# Designing an antibody Fv against a monocot S26 peptidase

The target is a peptidase S26 domain-containing protein from Liliopsida, the monocots, possibly shown here as a single domain.

Target sequence: MAWTNFGFWARSVPHRIRNIPWQSISSEAVGRCFLVAKFACFIHVTNNYVFGVALVHGPSMLPTLNLSGDVLLVDRVSTHLGNVSIGDVVLIQSPEDPKKIVTKRVTGLEGDSVTFLVNPVHGERSMPRTLVVPKDHVWVTGDNPLLSRDSRHFGSVPYALIKGKAFCRVWPPEGFGLLNKGG

Starting Fv: VH: QVQLVESGGGVVQPGRSLRLSCAASGFSLSHSGMHWVRQAPGKGLEWVAIIYGSRSRTYYADSVKGRFTISRDNSKNTLHLQMNSLRAEDTAIYYCARNQIFITPHGVSYVLDVWGQGTTVTVSS VL: QSVLTQPPSVSEAPRQRVTISCSGSSSISGGLSMNWYQQFPGKAPKLLIYYNNYRLSGVSDRFSGSKSGTSASLAISGLQSEDEAYYYCAAFLRGVGSWVFGGGTKLTVL

Co-folded model of the target and the binder:
């Protein structure tokens, strides 16, 4: 008794599946996948060539940036055009480790004369050095010089190593705002 | 050894133009940020303009924007300030000054380390 | 929005100590390092102090600077008659590339 009813049930399941408009669902699914792929491609291109988002870490930009957890908007067009000014916060490819991107502040432009102490941990015996920033280079310094490896250690940075200009913090919400305020 | 000497000051009527020059010796202007700073009679110092060494980027105080133009001539190692549409309140001693960047263990300092002796501009009718 | 505020004048007897104050809004003096310039009448300004308390090479150790919060100070010990001059505090606004000067303080040695 139960087997005849179950067998009838099993045969009717394929007919219910056959009534589903598989061609229409498949066409819509392909269209939605293509739309998602176009949107992902648009986001990828924008992030790499126009605007980006960067998660930053480290003590070198304290107190301007937190030790971790800051999310910055990055302008890549301005740096591609070489439009970098004193006070800009930039993402650079580290001259010391080409796989690392570090965040520093532009403190000198080409032609600027910069005077600094080499190895300030040793104190009074360090002699001041003066260097002129070469053509197509910038001088970068962390906002926390005691815990920053920057142009005092690896020299001026070519424009080609500047990967973007961070202009705005969008996370955390209490730190939301522009980064180029004051000196 | 490093020296700045201003020239081109004088007495002019309102609405006229005057061009100041600043001759640099002992260093190259093409590799230094340069400022003009003015001081009205009996008053304090007022920043006027900057030209950066790189790409000759310029910035101006709001009081002179659109009327004054800062420039440099690298072949003569001279800095210039073209002052148009002069007003009585532009009467001052005009100094050129060299920008320097001093990096300390505690942070970055921008300074005006070398000043010229100044040139006097008087705008009166 | 505010400029740097200095007293218009200070005076003190020779060999004493004098302090010249400089204050501004928290947006100006709270986040910026302070420079100090000396100007004799008829002469160009001369840099004395940079980054709040660093003396330029060749400046007497009688000159010292300090900064606490939005207030900066220039102190001159062992006051001499040749210290009689105008003293300006100044800050650089790197985002706009401009300088802000205090109104200046005339130091008189009595």
């Amino acid at each position: 008794m139960a087997w005849t009813n179950f067998g009838f049930w099993a045969r009717s399941v394929p007919h219910r599946i056959r009534n589903i408009p598989w061609q229409s669902i498949s066409s819509e699914a392909v269209g939605r996948c293509f739309l998602v792929a176009k949107f992902a491609c648009f986001i990828h291109v924008t992030n790499n060539y126009v605007f980006g988002v960067a998660l930053v870490h480290g003590p070198s930009m304290l107190p301007t940036l937190n030790l971790s957890g800051d999310v910055l908007l990055v302008d890549r067009v301005s740096t591609h055009l070489g439009n970098v000014s004193i006070g800009d916060v930039v993402l650079i490819q580290s001259p010391e480790d080409p796989k690392k991107i570090v965040t520093k502040r532009v403190t000198g432009l080409e032609g600027d004369s910069v005077t600094f102490l080499v190895n300030p941990v040793h104190g009074e015996r360090s002699m001041p050095r003066t260097l002129v920033v070469p053509k197509d280079h910038v001088w970068v310094t962390g906002d926390n010089p005691l815990l920053s490896r920057d142009s005092r250690h690896f020299g001026s940075v070519p424009y080609a190593l500047i990967k973007g200009k961070a202009f705005c913090r969008v996370w955390p919400p209490e730190g939301f705002g522009l980064l180029n305020k004051g000196g | 050894q490093v020296q700045l000497v201003e020239s081109g000051g004088g007495v002019v009527q309102p609405g006229r133009s005057l061009r100041l020059s600043c001759a640099a010796s002992g260093f190259s202007l093409s590799h230094s940020g340069m400022h003009w700073v003015r001081q009205a009679p009996g008053k304090g110092l007022e920043w006027v303009a900057i030209i950066y060494g790189s790409r000759s980027r310029t910035y101006y105080a709001d009081s002179v924007k659109g009327r004054f133009t800062i420039s440099r001539d690298n072949s003569k190692n001279t800095l210039h300030l073209q002052m148009n549409s002069l007003r009585a309140e532009d009467t001052a001693i005009y100094y050129c000054a060299r920008n320097q960047i001093f990096i300390t263990p505690h942070g970055v300092s921008y300074v005006l380390d070398v000043w010229g002796q100044g040139t006097t501009v008087t705008v009166s009718s | 929005q505010s400029v740097l505020t200095q007293p218009p004048s200070v005076s003190e007897a020779p060999r004493q100590r004098v302090t010249i104050s400089c204050s501004g809004s928290s947006s100006i003096s709270g986040g910026l390092s302070m420079n100090w310039y000396q100007q004799f009448p008829g002469k160009a300004p001369k840099l004395l102090i940079y980054y709040n308390n660093y003396r330029l090479s060749g400046v007497s150790d009688r000159f010292s600077g300090s900064k606490s919060g939005t207030s900066a100070s220039l102190a001159i010990s062992g006051l001499q008659s040749e210290d009689e001059a105008y003293y300006y505090c100044a800050a650089f606004l790197r985002g706009v590339g401009s300088w802000v000067f205090g109104g200046g303080t005339k130091l008189t040695v009595l």

The site centres on the strand running through Ser113 and Thr115, with Ile86, Trp139, Arg152 and the C-terminal tail around it. Binder residues carry the prefix H: (heavy) or L: (light), and target residues carry none. Numbering is sequential along each chain. Every structure and binding outcome here was computed, not measured. Each mutant was made from, and compared with, the best design so far, called the incumbent.

Mutant 1 was H:S32Q + H:Y52F + H:V108Q + L:G95L. H:Ser32 had hydrogen-bonded to Gly111, backbone to backbone. H:Tyr52 had rested on Ile86, H:Val108 on Thr107 and Thr141, and L:Gly95 had grazed the tail. This mutant was predicted to be a far worse binder than the incumbent and was dropped. It could not be placed reliably, leaving the cause unclear.

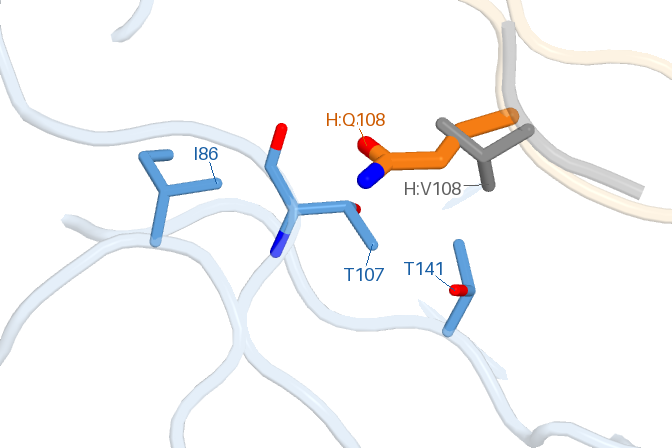
H:V108Q near Ile86, Thr107 and Thr141, with the old side chain gray, the new one orange and target residues blue. Throughout, dashed lines are the polar contacts of just the one model drawn; the text counts only contacts that most of the models share.

Mutant 2 was H:Q100W + H:P105Y + L:G31R. H:Gln100 had brushed Ser113, H:Pro105 had lain against Leu117, and L:Gly31 had grazed Gly183. With these mutations, the modelled grip improved, and all were kept. H:Trp100 covered Ser113 and Thr130 and hydrogen-bonded to Thr115, while H:Tyr105 reached Asn119 and Pro120. L:Arg31 only skimmed the tail. The large rings probably helped by burying more surface, though neither was tested alone.

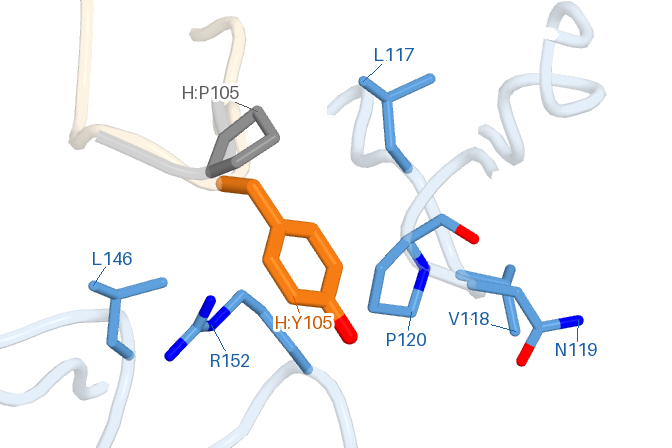
H:P105Y beside Leu117, Asn119 and Pro120.

Mutant 3 was H:H31D + H:I103D. H:His31 had bonded through its backbone to Ser113 and touched Val132. H:Ile103 had sat among Val114, Phe116, Trp139, Thr141 and Arg152, its backbone paired with Thr115 and Leu117. The predicted result was stronger binding, and this became the incumbent. H:Asp31 made the same contacts as before. H:Asp103 kept the backbone pairing and added hydrogen bonds to Trp139 and Thr141 and a salt bridge to Arg152. Satisfying these polar partners plausibly outweighed repulsion from nearby Asp150.

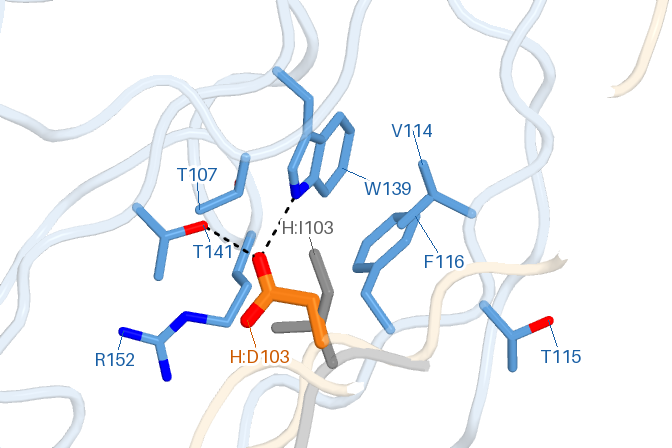
H:I103D among Phe116, Trp139, Thr141 and Arg152.

Mutant 4 was H:S32L + H:F102H. H:Ser32 had shared a backbone hydrogen bond with Gly111, and H:Phe102 had leaned on Thr115. The mutant was computed to be a worse binder and was set aside. H:His102 still met Thr115, but H:Leu32 lost the Gly111 bond, and neighbouring H:Asp31 let go of Ser113 and Val132. The bulkier leucine may have displaced the loop.

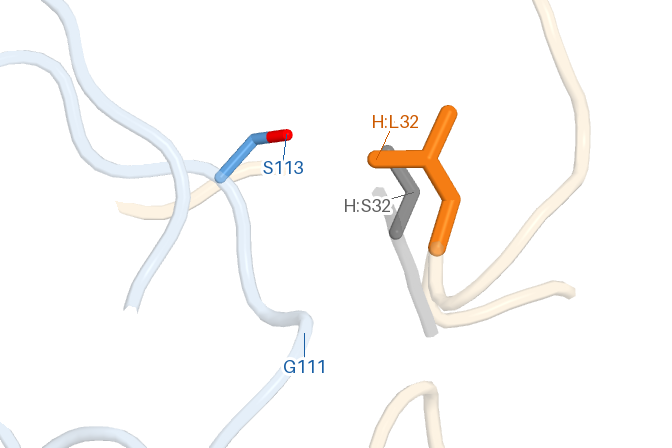
H:S32L beside Gly111 and Ser113.

Mutant 5 was H:Y52R + H:W100T + H:D103I + L:R94L. H:Tyr52 had touched Leu109, H:Trp100 had bonded to Thr115, H:Asp103 had paired with Arg152, and L:Arg94 had held Ile86, Gly87 and the tail. The predicted grip was far weaker, so the incumbent stayed. No dependable complex emerged. Isoleucine at H:103 had been compatible with the site earlier, so the other mutations probably contributed.

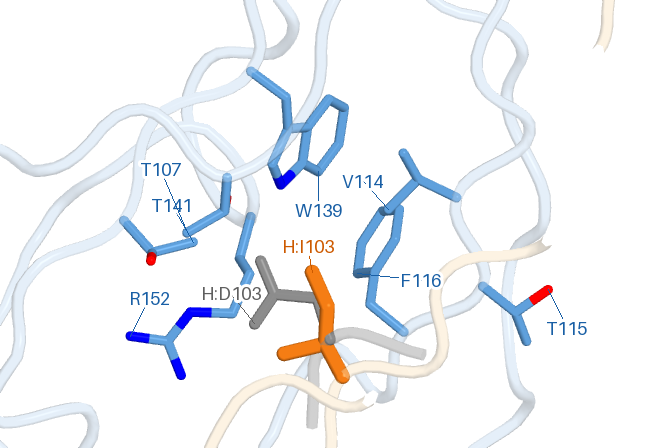
H:D103I among Phe116, Trp139, Thr141 and Arg152.

Mutant 6 was H:G33S + H:R55I + H:H106Y + L:I28V. H:Gly33 had grazed Gly111 and Asp112, and H:His106 had grazed Pro145. H:Arg55 had bonded to the Gly82 backbone and formed salt bridges with Glu110 and Asp136, while L:Ile28 had no consistent contact. Predicted binding was enhanced, and the whole set was carried forward. H:Ser33 hydrogen-bonded to Asp112 and H:Ile55 settled against Leu109 and Glu110; the other two positions remained marginal. Exposed salt bridges often contribute little, so the new bond and nonpolar contact may have more than repaid their loss.

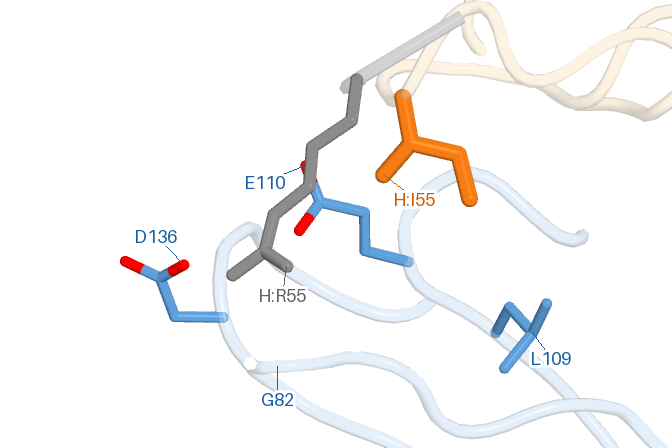
H:R55I with Gly82, Leu109, Glu110 and Asp136.

Mutant 7 was H:T104I + H:G107S + L:S33G. The old residues had made only glancing contacts: H:Thr104 with Leu117, Pro145 and Arg152, H:Gly107 with Pro145, and L:Ser33 with Gly183. This mutant was expected to bind worse than the incumbent and was discarded. H:Ile104 pressed against Leu117 and H:Tyr106 reached Leu146, but H:Asp103 lost Thr141. A shift in the loop may have cost more than the added contacts supplied.

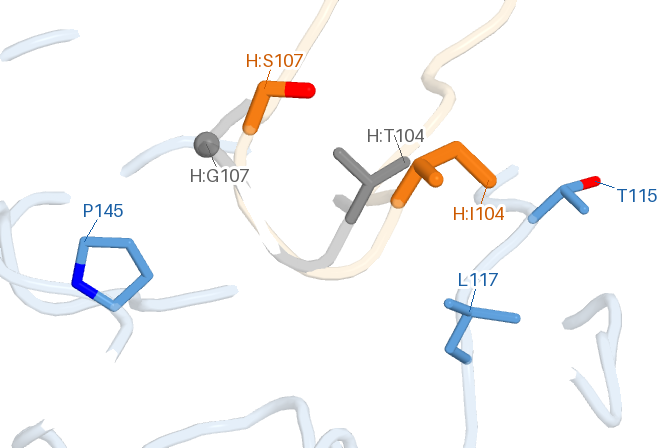
H:T104I + H:G107S near Thr115, Leu117 and Pro145.

Mutant 8 was H:Y52G + H:R57E + H:Y110Q + L:R31T. H:Tyr52 and H:Tyr110 had both touched Ile86, H:Arg57 and H:Tyr110 had bonded to the backbones of Val84 and Thr107 respectively, and L:Arg31 had met Asn180. The modelled grip was far poorer, and nothing was kept. The placement was uncertain, but removing both rings from Ile86 could have been costly.

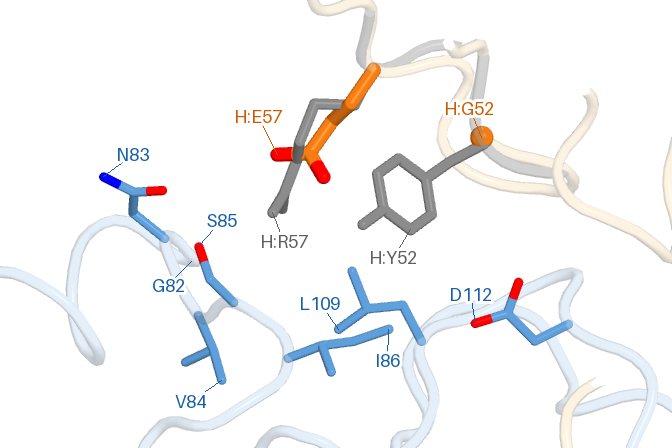
H:R57E + H:Y52G laid onto the incumbent's pose, near Val84, Ile86 and Leu109.

Mutant 9 was H:S54F + H:Y105L + H:Y110I + L:S33T. H:Ser54 had bonded to Glu110 and H:Tyr110 to the Thr107 backbone. H:Tyr105 had spanned Leu117, Asn119 and Pro120, and L:Ser33 had brushed Gly183. Predicted binding fell sharply, leaving the incumbent in place. H:Leu105 kept the same neighbours, H:Phe54 spread towards Val132 and Pro134, and L:Thr33 bonded to Gly183. However, the hydrogen bonds to Glu110 and Thr107 vanished, as did that from H:Asp103 to Thr141, and the new contacts apparently could not compensate.

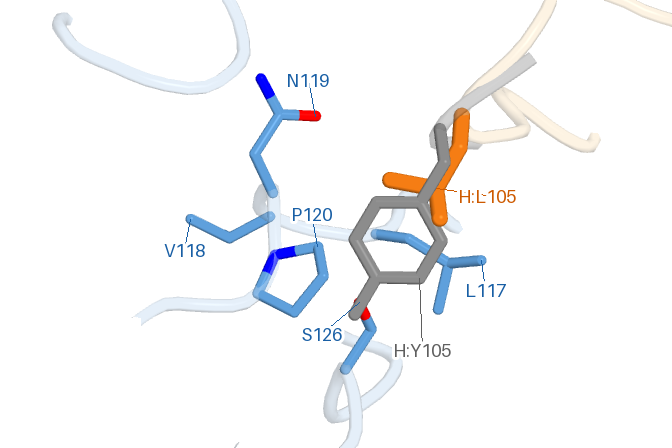
H:Y105L beside Leu117, Asn119 and Pro120.

Mutant 10 was H:D103P + H:Y110I + L:R94N. H:Asp103 had paired with the Thr115 and Leu117 backbones, H:Tyr110 had held Ile86 and Thr107, and L:Arg94 had bonded to the Gly183 backbone. The mutant was predicted to be a much worse binder and was rejected. No trustworthy structure resulted. Proline lacks a backbone NH and may have disrupted the strand pairing, though it was not tested alone.

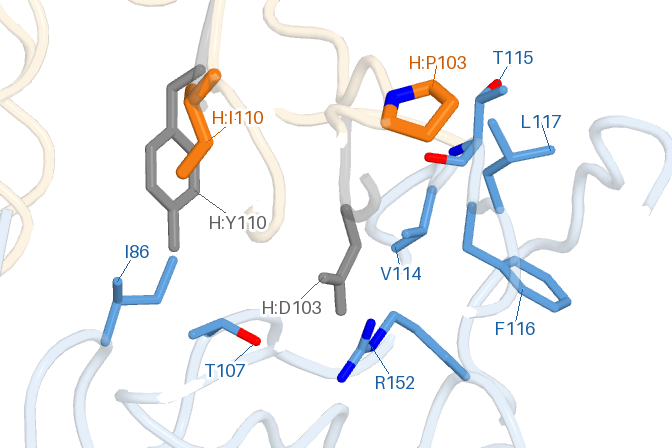
H:D103P + H:Y110I laid onto the incumbent's pose, near Ile86, Thr107, Thr115 and Arg152.

Mutant 11 was H:D103T + L:R31G. H:Asp103 had engaged Trp139, Thr141 and Arg152, and L:Arg31 had rested on Asn180. The computed grip was far weaker, so neither mutation was kept. H:Thr103 preserved the backbone pairing but lost the salt bridge and side-chain hydrogen bonds, suggesting that the carboxylate mattered. Contacts with Asn180 and Lys181 also disappeared and may have shared the blame.

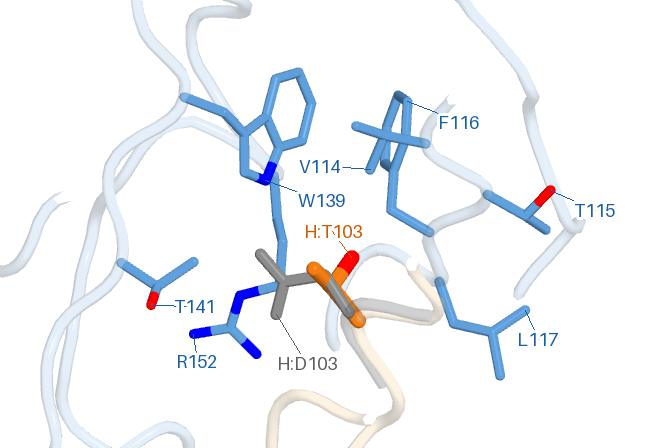
H:D103T among Phe116, Trp139, Thr141 and Arg152.

Mutant 12 was H:S33L + H:Y105F. H:Ser33 had bonded to Asp112, and H:Tyr105 had covered Leu117, Asn119 and Pro120. A large loss of binding was predicted, and the incumbent stood. H:Leu33 touched Asp112 without a hydrogen bond, H:Phe105 lay against Pro120 and Leu146, and H:Asp103 again lost Thr141. Either missing hydroxyl could have been responsible.

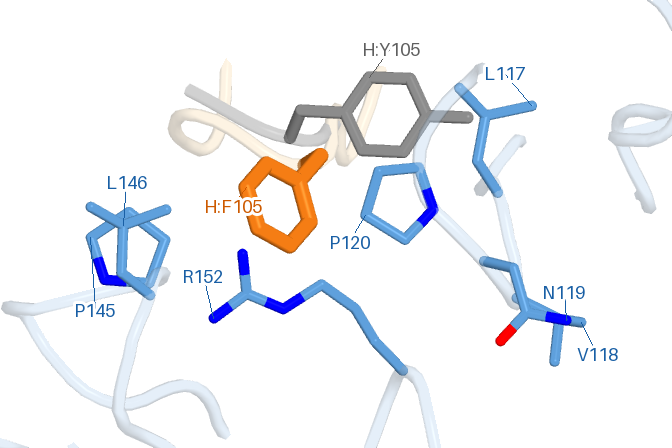
H:Y105F with Leu117, Asn119, Pro120 and Leu146.

Mutant 13 was H:S54Y + H:W100N. H:Ser54 had bonded to Glu110, while H:Trp100 had covered Ser113 and Thr130 and bonded to Thr115. This was a far worse binder in the prediction and was dropped. With no reliable complex to inspect, crowding at H:54 and lost surface at H:100 both remained possible causes.

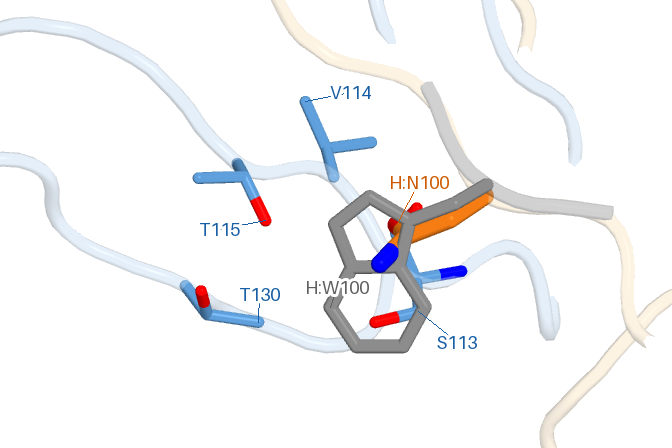
H:W100N near Ser113, Thr115 and Thr130.

Mutant 14 was H:S30D + H:Y105V + H:V108A + L:F92W. H:Ser30 had grazed Gly111 and L:Phe92 had grazed Ile86. H:Tyr105 had stretched from Leu117 to Pro120, and H:Val108 had sat against Thr107 and Thr141. The predicted grip was much worse, and the incumbent remained. The Fv found no convincing position; shrinking H:105 and H:108 may have removed needed contact.

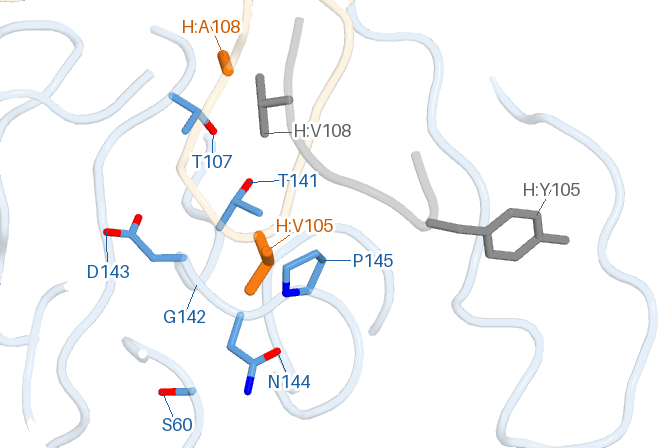
H:Y105V + H:V108A laid onto the incumbent's pose, near Thr107, Thr141 and Pro145.

The best design was mutant 6, predicted to bind far better than the start, with a confidently modelled interface. It carried H:H31D + H:G33S + H:R55I + H:Q100W + H:I103D + H:P105Y + H:H106Y + L:I28V + L:G31R.

Final Fv: VH: QVQLVESGGGVVQPGRSLRLSCAASGFSLSDSSMHWVRQAPGKGLEWVAIIYGSISRTYYADSVKGRFTISRDNSKNTLHLQMNSLRAEDTAIYYCARNWIFDTYYGVSYVLDVWGQGTTVTVSS VL: QSVLTQPPSVSEAPRQRVTISCSGSSSVSGRLSMNWYQQFPGKAPKLLIYYNNYRLSGVSDRFSGSKSGTSASLAISGLQSEDEAYYYCAAFLRGVGSWVFGGGTKLTVL

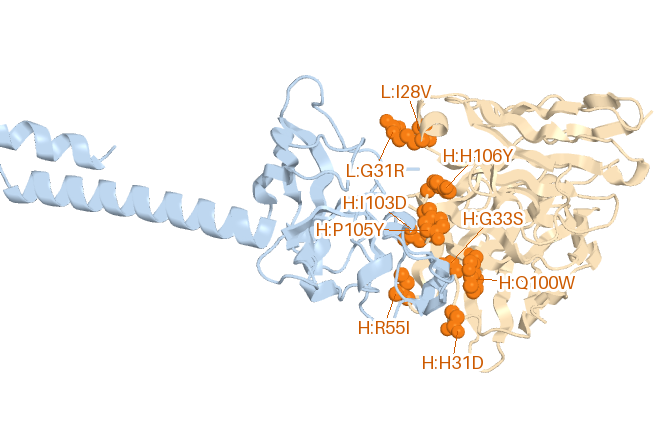
The final complex, with the target pale blue, the binder pale orange and side chains that differ from the start as orange spheres.

Mutations always came in groups, so preferences at single positions are inferences. The predictions favor a heavy-chain loop whose backbone pairs, at H:101 and H:103, with the target from Ser113 to Leu117. They favor aspartate at H:103 for Trp139, Thr141 and Arg152, flanked by tryptophan at H:100 and tyrosine at H:105. Small serines at H:32, H:33 and H:54 suit the stretch from Glu110 to Asp112, and isoleucine at H:55 suits Leu109. H:Tyr52, H:Val108, H:Tyr110 and L:Arg94 appear worth keeping around Ile86, Thr107 and the tail. The predictions disfavor bulky replacements for those serines, smaller replacements for those rings, and extra nonpolar contact gained at the expense of the hydrogen bonds around H:Asp103.